# Minibinder variants against a Clostridium citrate lyase holo-[acyl-carrier protein] synthase

An arginine marks this site on citrate lyase holo-[acyl-carrier protein] synthase from Clostridium, projecting from a strand between acidic residues and a hydrophobic patch. All structures and binding outcomes described here are computed, and none is measured in the laboratory.

Target sequence: MMGRCNSLAEDIKERINLQDKLIKKYNMPLVSISFNCLTELKMNNTIFDIVQTIEGIVSDMFSPYIYFILSRETSEGYNSIFIINRNALEIKKIALQIEENHLLGKCINIDVFNKDTKKISRIDIGKLKRRCYLCNGDAEKCIKNKKHSQKDMVKYAYDKYKQYAYECMRNRNLIK

Starting minibinder, 63 residues: MERIEPTTLEVKGGLVIEAEVTDKGVKILKAKFLNKDSEEEFKKLAKKAQEILKEVYLQVKSN

Folding the sequences together gives this model.
């Protein structure tokens, strides 16, 4: 076989297996940050930059409690894994605020797993299920039913990153 | 037939490793340590980094 490439599905399975092993080995909650779209073309620079931007925010928010940050480039694109020595529900509340309130928050998933390797849901902290940013329906159902094209989801992300970059430039200019 | 996964690991205490994980092993590209006053602390953090990167390698190797 000439050259070996994992499929998107294989890389997702490997990441989940790795995450479970890390949680069990270090007995701490885990945060996983990835792009909010299943596409084999996630390796472009803008998508990379979006996830890396959110990685930096999470790193800053949890800095004294982070045991390590492990970031990998696979067919999923750039994924960032944190092992954090804090209460998992508290981590989830902050993760949700980033997803809802940061300009790039709709573009990414910040998944939180407790020490028993269970993914913490929005319902677990008394919040509503995630809404689709394209149609305002149930985000999980939109993904499962492939209601929106990957092109439209990627275009949304490009537009938001362009807006984010502009706002960062404006804020730097206003500081003087 | 080599699978290459660019990987970055930052361990609490100031050790940052840039590596390539392959089905043949882990190739360290760059290591940066912020606390150069303690060889003992460096060795401790390096051992932790090695353990973490081994888990990544085992996933890559098994596929």
């Amino acid at each position: 076989m000439m050259g070996r490439c994992n499929s998107l599905a294989e890389d997702i399975k490997e990441r989940i297996n790795l995450q479970d092993k890390l949680i069990k080995k270090y007995n701490m909650p885990l945060v996983s940050i990835s792009f909010n779209c299943l596409t084999e073309l996630k390796m472009n620079n803008t998508i990379f930059d979006i996830v890396q931007t959110i990685e930096g925010i999470v790193s800053d928010m949890f800095s004294p409690y982070i045991y390590f940050i492990l970031s990998r480039e696979t067919s999923e694109g750039y994924n960032s894994i944190f092992i954090i020595n804090r209460n998992a529900l508290e981590i989830k509340k902050i993760a949700l605020q980033i997803e809802e309130n940061h300009l790039l928050g709709k573009c990414i998933n910040i998944d939180v797993f407790n020490k028993d390797t269970k993914k913490i849901s929005r319902i677990d902290i008394g919040k509503l299920k995630r809404r689709c940013y394209l149609c305002n329906g149930d985000a999980e159902k939109c993904i499962k039913n492939k209601k929106h094209s990957q092109k439209d989801m990627v275009k949304y992300a490009y537009d938001k990153y362009k807006q984010y970059a502009y706002e960062c430039m404006r804020n730097r200019n206003l500081i003087k | 037939m080599e699978r290459i996964e660019p990987t970055t690991l930052e361990v609490k205490g100031g050790l940052v490793i840039e590596a390539e994980v392959t089905d043949k092993g882990v190739k360290i590209l760059k290591a940066k340590f912020l606390n150069k006053d303690s060889e003992e602390e460096f060795k401790k953090l390096a051992k932790k980094a090695q353990e973490i990167l081994k888990e990544v390698y085992l996933q890559v190797k098994s596929n």

The binder's first strand pairs with the target backbone from Y67 to E73, a stretch that includes the arginine, R72. Its first helix lies against target L18, L22, Y26, F68 and L70. Each variant is built on and compared with the template, meaning the best design so far. Edits always refer to binder residues.

## K12Q/N63Q

Once K12Q/N63Q is introduced, the binder is predicted to bind far more loosely. In the template, loop residue K12 hydrogen-bonds to the backbone of target P64 and Y67 and rests against I66 and Y67, while binder N63 hydrogen-bonds to target E14. The variant has no reliable modelled placement, so neither edit can be singled out. The starting design remains the template.

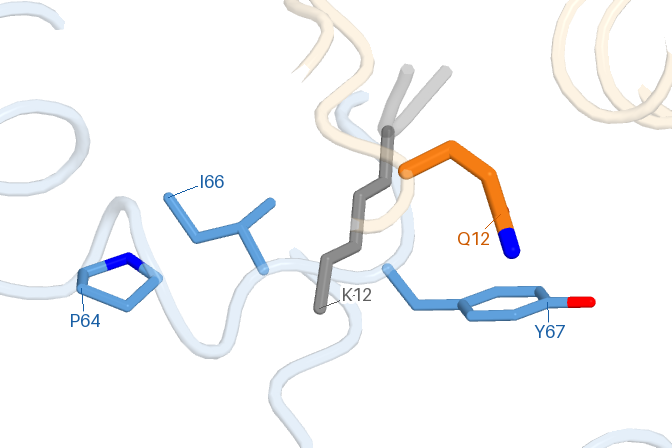
K12Q with target P64, I66 and Y67, showing the old side chain in gray, the new one in orange and target residues in blue. Each close-up shows one of several predicted models, with close polar atoms joined by dashes; a bond that most other predictions lack is treated as absent in the text.

## E5N/D23K

With E5N/D23K, predicted binding is tighter. On the binder's strand, E5 forms a salt bridge with target R72 but also lies near the acidic target residues D11 and E14. N5 gives up both the bridge and the repulsion, and still touches target T74. Binder R3 also loses its bridge to target E14 and its proximity to R72.

Relief of like-charge repulsion is a plausible cause, although D23K, in a loop without steady target contact, may contribute. This variant becomes the template.

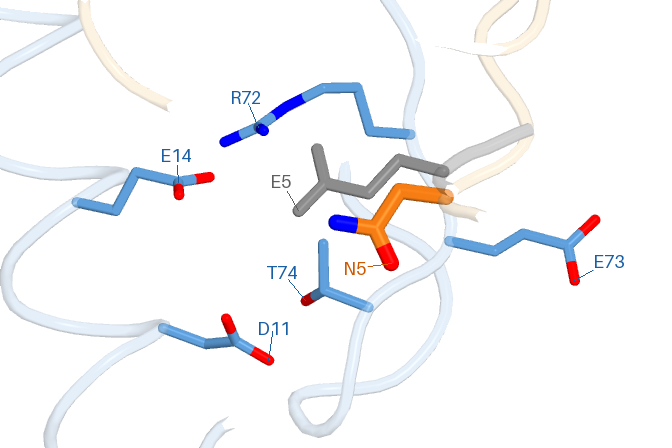
E5N with target D11, E14, R72 and T74.

## Q59E

The binder carrying Q59E roughly matches the template in predicted binding. Helix residue Q59 lies against target N17 and L18. Glutamate keeps these contacts, hydrogen-bonds to N17 and forms a salt bridge with target K21. It also meets target E14, whose like charge may offset the gains. The edit is not kept.

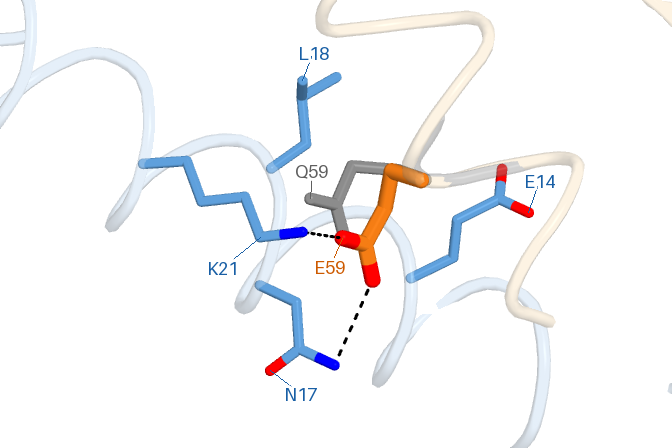
Q59E with target E14, N17, L18 and K21.

## E10Q/K12R

Swapping in E10Q/K12R leaves modelled binding about level with the template. Binder position 10 keeps its backbone hydrogen bond and packing with target I69, neither of which requires a charge. R12 preserves the lysine's hydrogen bonds and adds one to the backbone of target S63. These conservative edits appear tolerated together, and the template is unchanged.

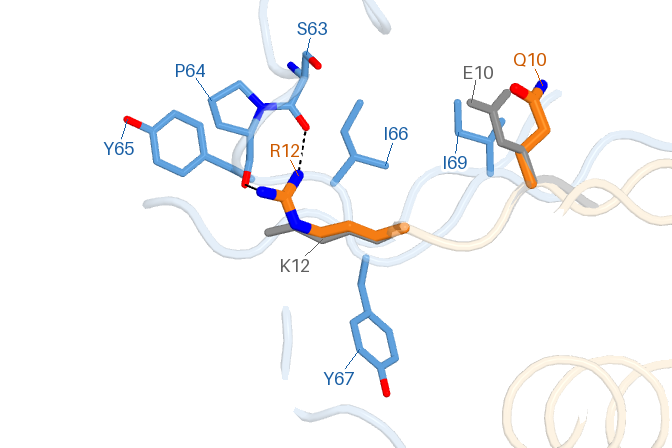
E10Q/K12R with target S63, P64, I66, Y67 and I69.

## E10M/N63Y

In silico, the affinity of E10M/N63Y is on par with the template. M10 holds target I69 as the glutamate does. At the binder's C terminus, Y63 trades the hydrogen bond to target E14 for packing against K13 and E14, possibly an even exchange. Neither edit is carried forward.

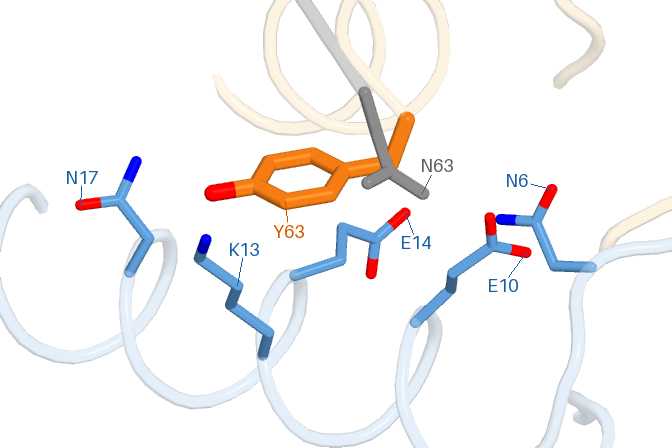
N63Y with target E10, K13, E14 and N17.

## I52M

Assessed against the target, I52M is predicted to bind far less strongly than the template. Helix residue I52 sits against the aromatic rings of target Y26 and F68, and no dependable complex emerges with methionine. Both side chains are hydrophobic, which suggests that the compact, branched shape of isoleucine matters. The template keeps I52.

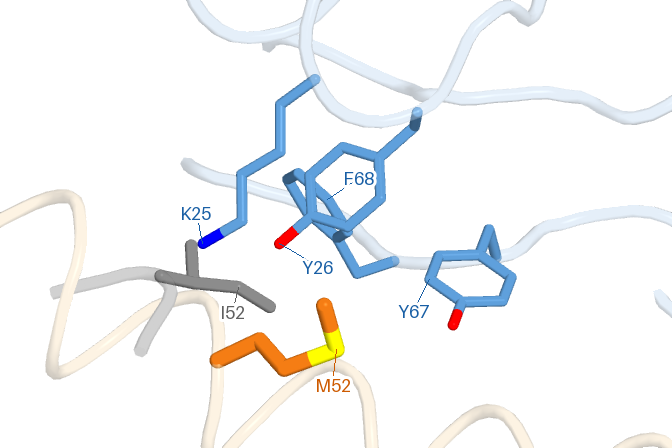
I52M with target K25, Y26, Y67 and F68.

## T7E

Once T7E is made, the binder is expected to hold the target far more loosely. Strand residue T7 leans on target R72, and glutamate adds a salt bridge to it. Meanwhile, binder P6 loses its backbone hydrogen bond and packing with target E73, and binder V56 leaves target L70. The new bridge is no guarantee of benefit, though these contacts do not settle the cause of the decline. T7 stays.

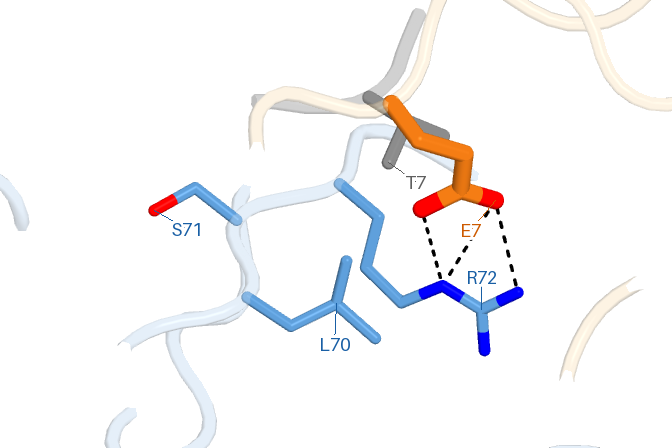
T7E with target L70, S71 and R72.

## M1E/L9Y

For M1E/L9Y, computed binding is far looser, and the variant cannot be placed with confidence. In the template, binder M1 only grazes target G3, whereas strand residue L9 nestles against target F68 and L70. A larger, more polar tyrosine may fit this patch poorly, but its effect is not separated from that of M1E. Both edits are dropped.

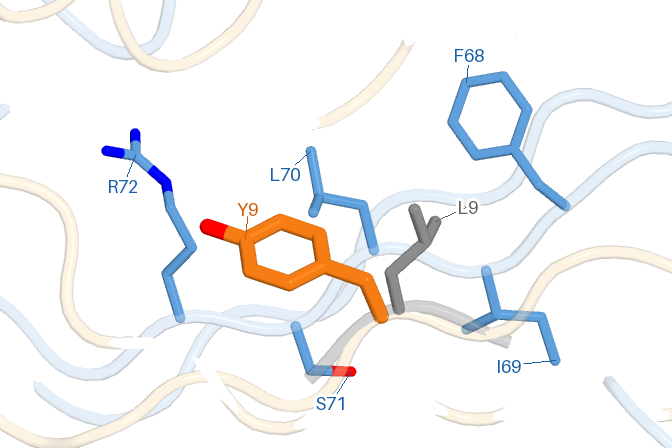
L9Y, laid onto the template's pose, with target F68, L70 and R72.

## E10P

The binder carrying E10P falls far short of the template in predicted binding. Binder E10 shares a backbone hydrogen bond with target I69, and the proline variant yields no trustworthy bound structure. Proline lacks an amide hydrogen and restricts the backbone, so it probably disrupts the strand pairing. The template stands.

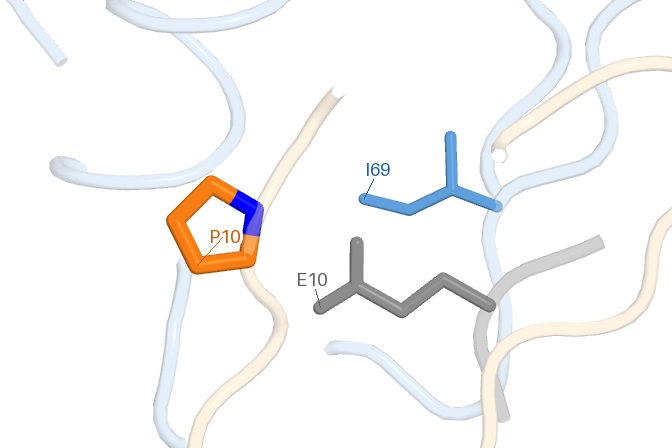
E10P, laid onto the template's pose, with target I69.

## N5E/T8Q

Swapping in N5E/T8Q gives a much weaker predicted binder, with no well-defined position on the target. In the template, N5 touches target T74 and T8 pairs with the backbone of target S71. Glutamate at position 5 may restore the repulsion from target D11 and E14, and glutamine at position 8 removes a branched, strand-favoring residue. Either could contribute, and neither is kept.

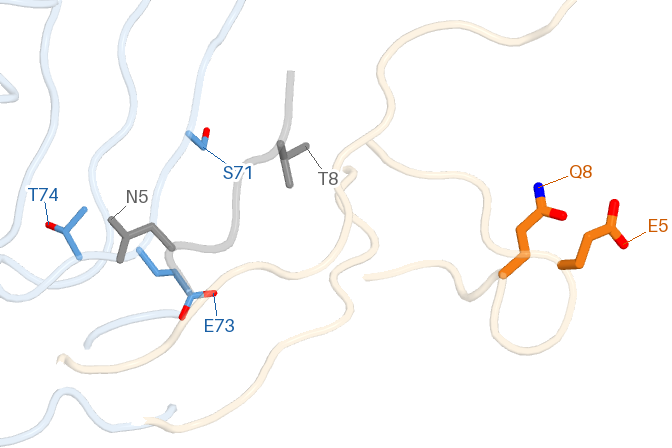
N5E/T8Q, laid onto the template's pose, with target S71, E73 and T74.

## I52Y/E55I

In silico, the affinity of I52Y/E55I declines sharply relative to the template. These helix positions normally meet target Y26 and F68 (from I52) and target L22 (from E55). The variant's placement is too uncertain to assign new contacts. Tyrosine may crowd a spot that also disfavors methionine, although E55I could share responsibility. The template is retained.

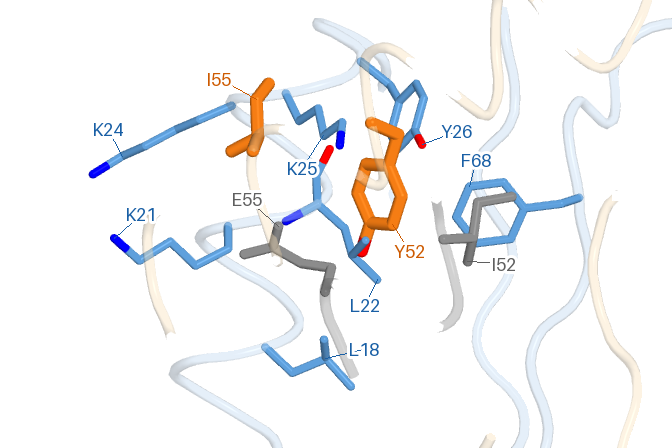
I52Y/E55I, laid onto the template's pose, with target L22, K25, Y26 and F68.

## F42K/K48A

Assessed for target binding, F42K/K48A is computed to bind more strongly than the template. Helix position 42 has no persistent target contact as either residue, and position 48 only brushes target Y67 before and after. The contacts do not explain the gain or show which edit supplies it. Both enter the template.

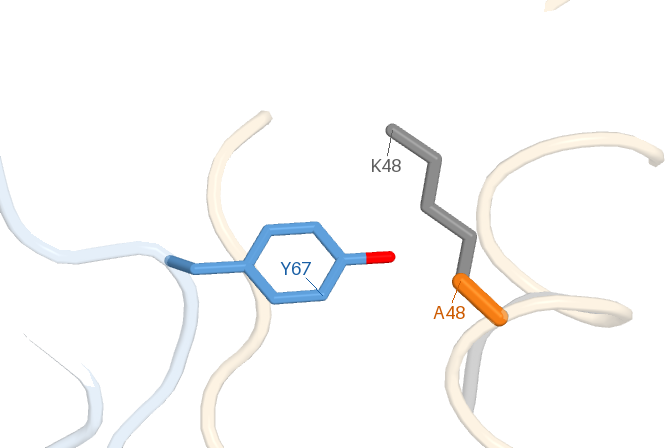
K48A with target Y67.

## T7I/E51Y

Once T7I/E51Y is introduced, modelled binding is far looser. I7 still lies against target R72, and helix residue Y51 settles on target K25, which the glutamate only skims. Elsewhere, binder R3 loses its salt bridge to target D11, and binder P6 separates from target E73. Whether these losses cause the decline is unclear, and the variant is set aside.

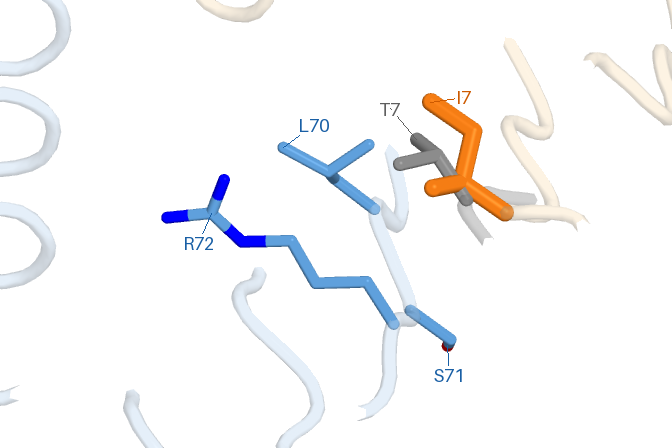
T7I with target L70, S71 and R72.

## T8S/V11K

With T8S/V11K, the binder is predicted to bind far more loosely, and no credible complex is obtained. In the template's strand, T8 pairs with target S71 and V11 lightly touches target Y67 and F68. Both edits remove β-branched residues, which may destabilize the strand, and lysine brings a charge near the aromatic patch. Neither is carried forward.

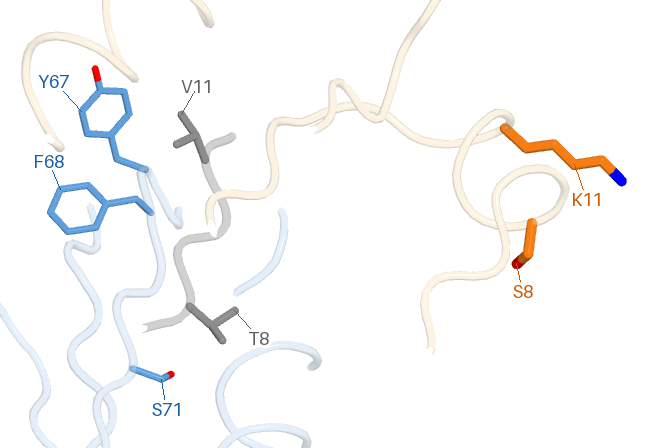
T8S/V11K, laid onto the template's pose, with target Y67, F68 and S71.

## T7Y/Q59E

The binder carrying T7Y/Q59E about equals the template in computed binding. Y7 keeps the contact with target R72, hydrogen-bonds to it and reaches target L70. E59 again adds polar bonds to target N17 and K21.

Binder R3 and P6 lose the same contacts as in T7I/E51Y, so those losses need not bring a predicted decline. The added interactions may compensate here. The template is unchanged.

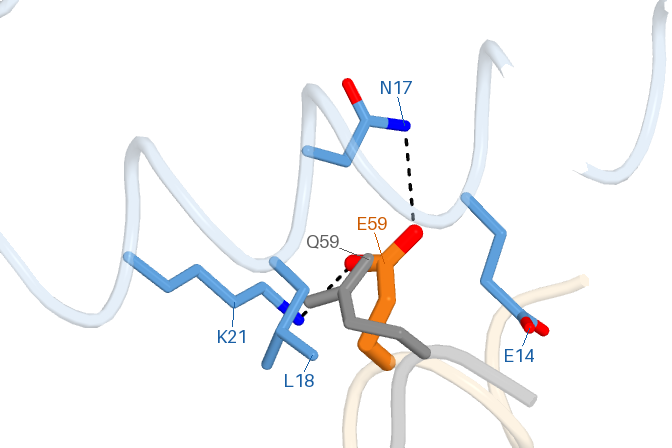
Q59E with target E14, N17, L18 and K21.

## L9A/I52V

Swapping in L9A/I52V produces a far weaker binder by prediction. A9 loses the leucine's packing against target F68 and scarcely reaches L70. V52 touches target F68 and L70 but no longer Y26, and binder K12 loses its hold on target P64 and I66. Shortening both side chains probably leaves the hydrophobic center underfilled. L9 and I52 stay.

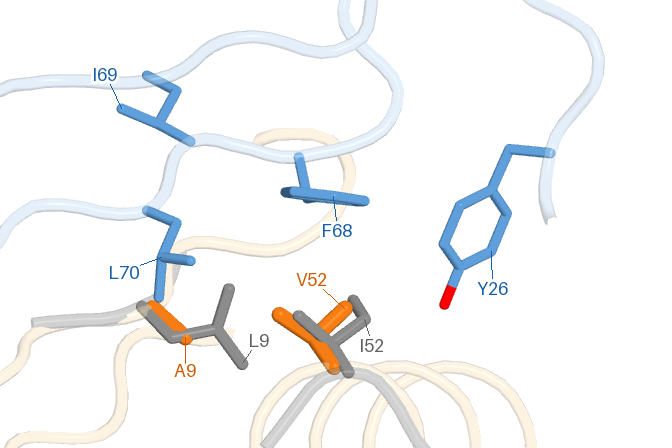
L9A/I52V with target Y26, F68, I69 and L70.

## V56R/Q59Y

In silico, the affinity of V56R/Q59Y drops far below that of the template, with no reliable bound arrangement. On the template's helix, V56 fits against target L18 and L70, and Q59 against target N17 and L18. A long, charged arginine probably suits the space between the leucines poorly, though the bulk of Y59 may also matter. Both edits are discarded.

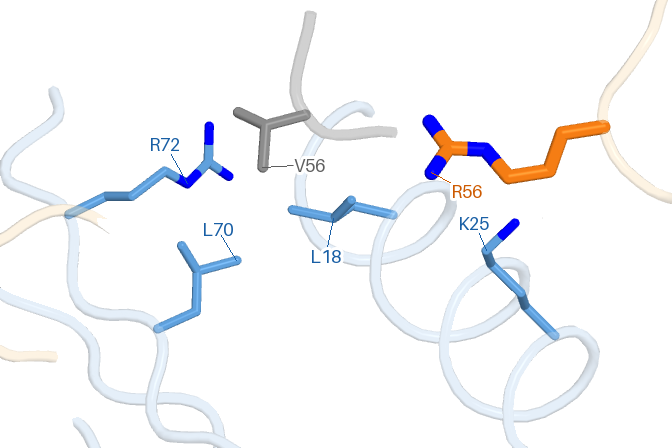
V56R, laid onto the template's pose, with target L18, L70 and R72.

## R3Q/L9Y

Assessed against the target, R3Q/L9Y is expected to bind far less strongly than the template, and its position is unresolved. Loop residue R3 forms a salt bridge with target D11 that glutamine cannot make, while binder L9 covers target F68 and L70. Both variants containing L9Y fare badly, which casts suspicion on the tyrosine without isolating it. The template stands.

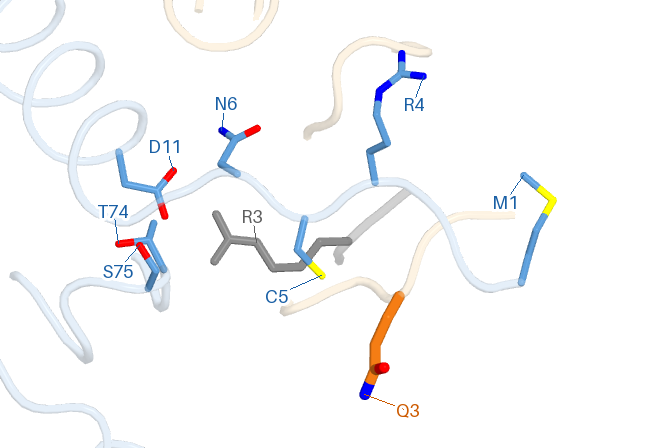
R3Q, laid onto the template's pose, with target R4, N6, D11 and T74.

## N5V

Once N5V is adopted, the binder is predicted to bind more tightly. N5 makes only glancing contact with target E73 and T74 in this template, whereas valine rests against target R72. Binder N63 loses a hydrogen bond to the backbone of target E10. Valine plausibly helps by favoring a strand and covering the arginine's aliphatic stem without adding negative charge. The edit is carried forward.

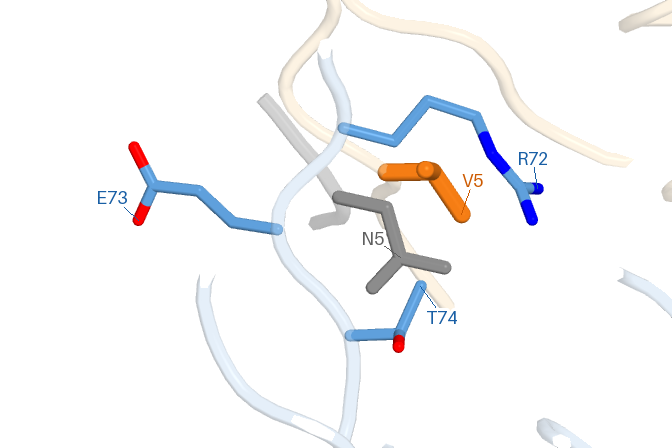
N5V with target R72, E73 and T74.

## The best-ranked design

The best design carries E5V/D23K/F42K/K48A relative to the start, and its predicted binding is far stronger, with a confidently modelled interface.

Final sequence: MERIVPTTLEVKGGLVIEAEVTKKGVKILKAKFLNKDSEEEKKKLAKAAQEILKEVYLQVKSN

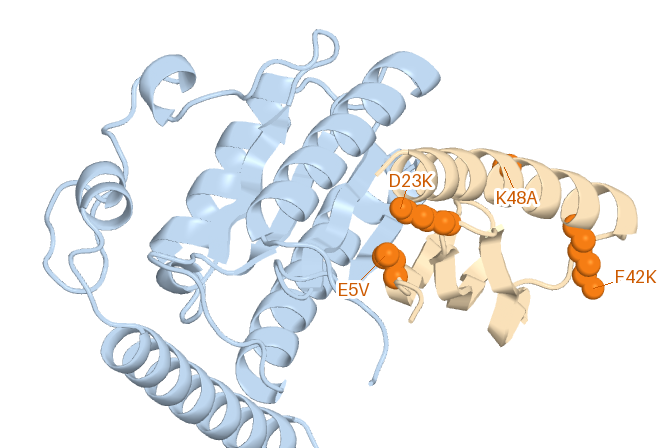
The whole final complex, with the target in pale blue, the binder in pale orange and side chains that differ from the start as orange spheres.

## What the target favors in a binder

The predictions favor a binder whose P6, T8, E10 and K12 pair through their backbones with target E73, S71, I69 and Y67. Position 10 accepts glutamine or methionine in the combinations tried, but not proline, and position 12 accepts lysine or arginine. The β-branched residues at 8 and 11 appear worth keeping.

Beside this strand, the models favor closely fitted aliphatic side chains, with binder L9, I52 and V56 covering target L18, Y26, F68 and L70. Variants that enlarge, shrink or charge this group all rank far lower, although only I52M isolates a single position.

Near target R72, the predictions prefer an uncharged residue at binder position 5, valine above asparagine, and support keeping threonine at 7. Glutamate is best avoided at both, even though it can bridge to the arginine. At the rim, binder R3 and E55 complement target D11/E14 and K25, respectively, while extra polar bonds from position 59 bring no predicted gain. Overall, the predictions favor intact strand pairing and hydrophobic fit over additional salt bridges.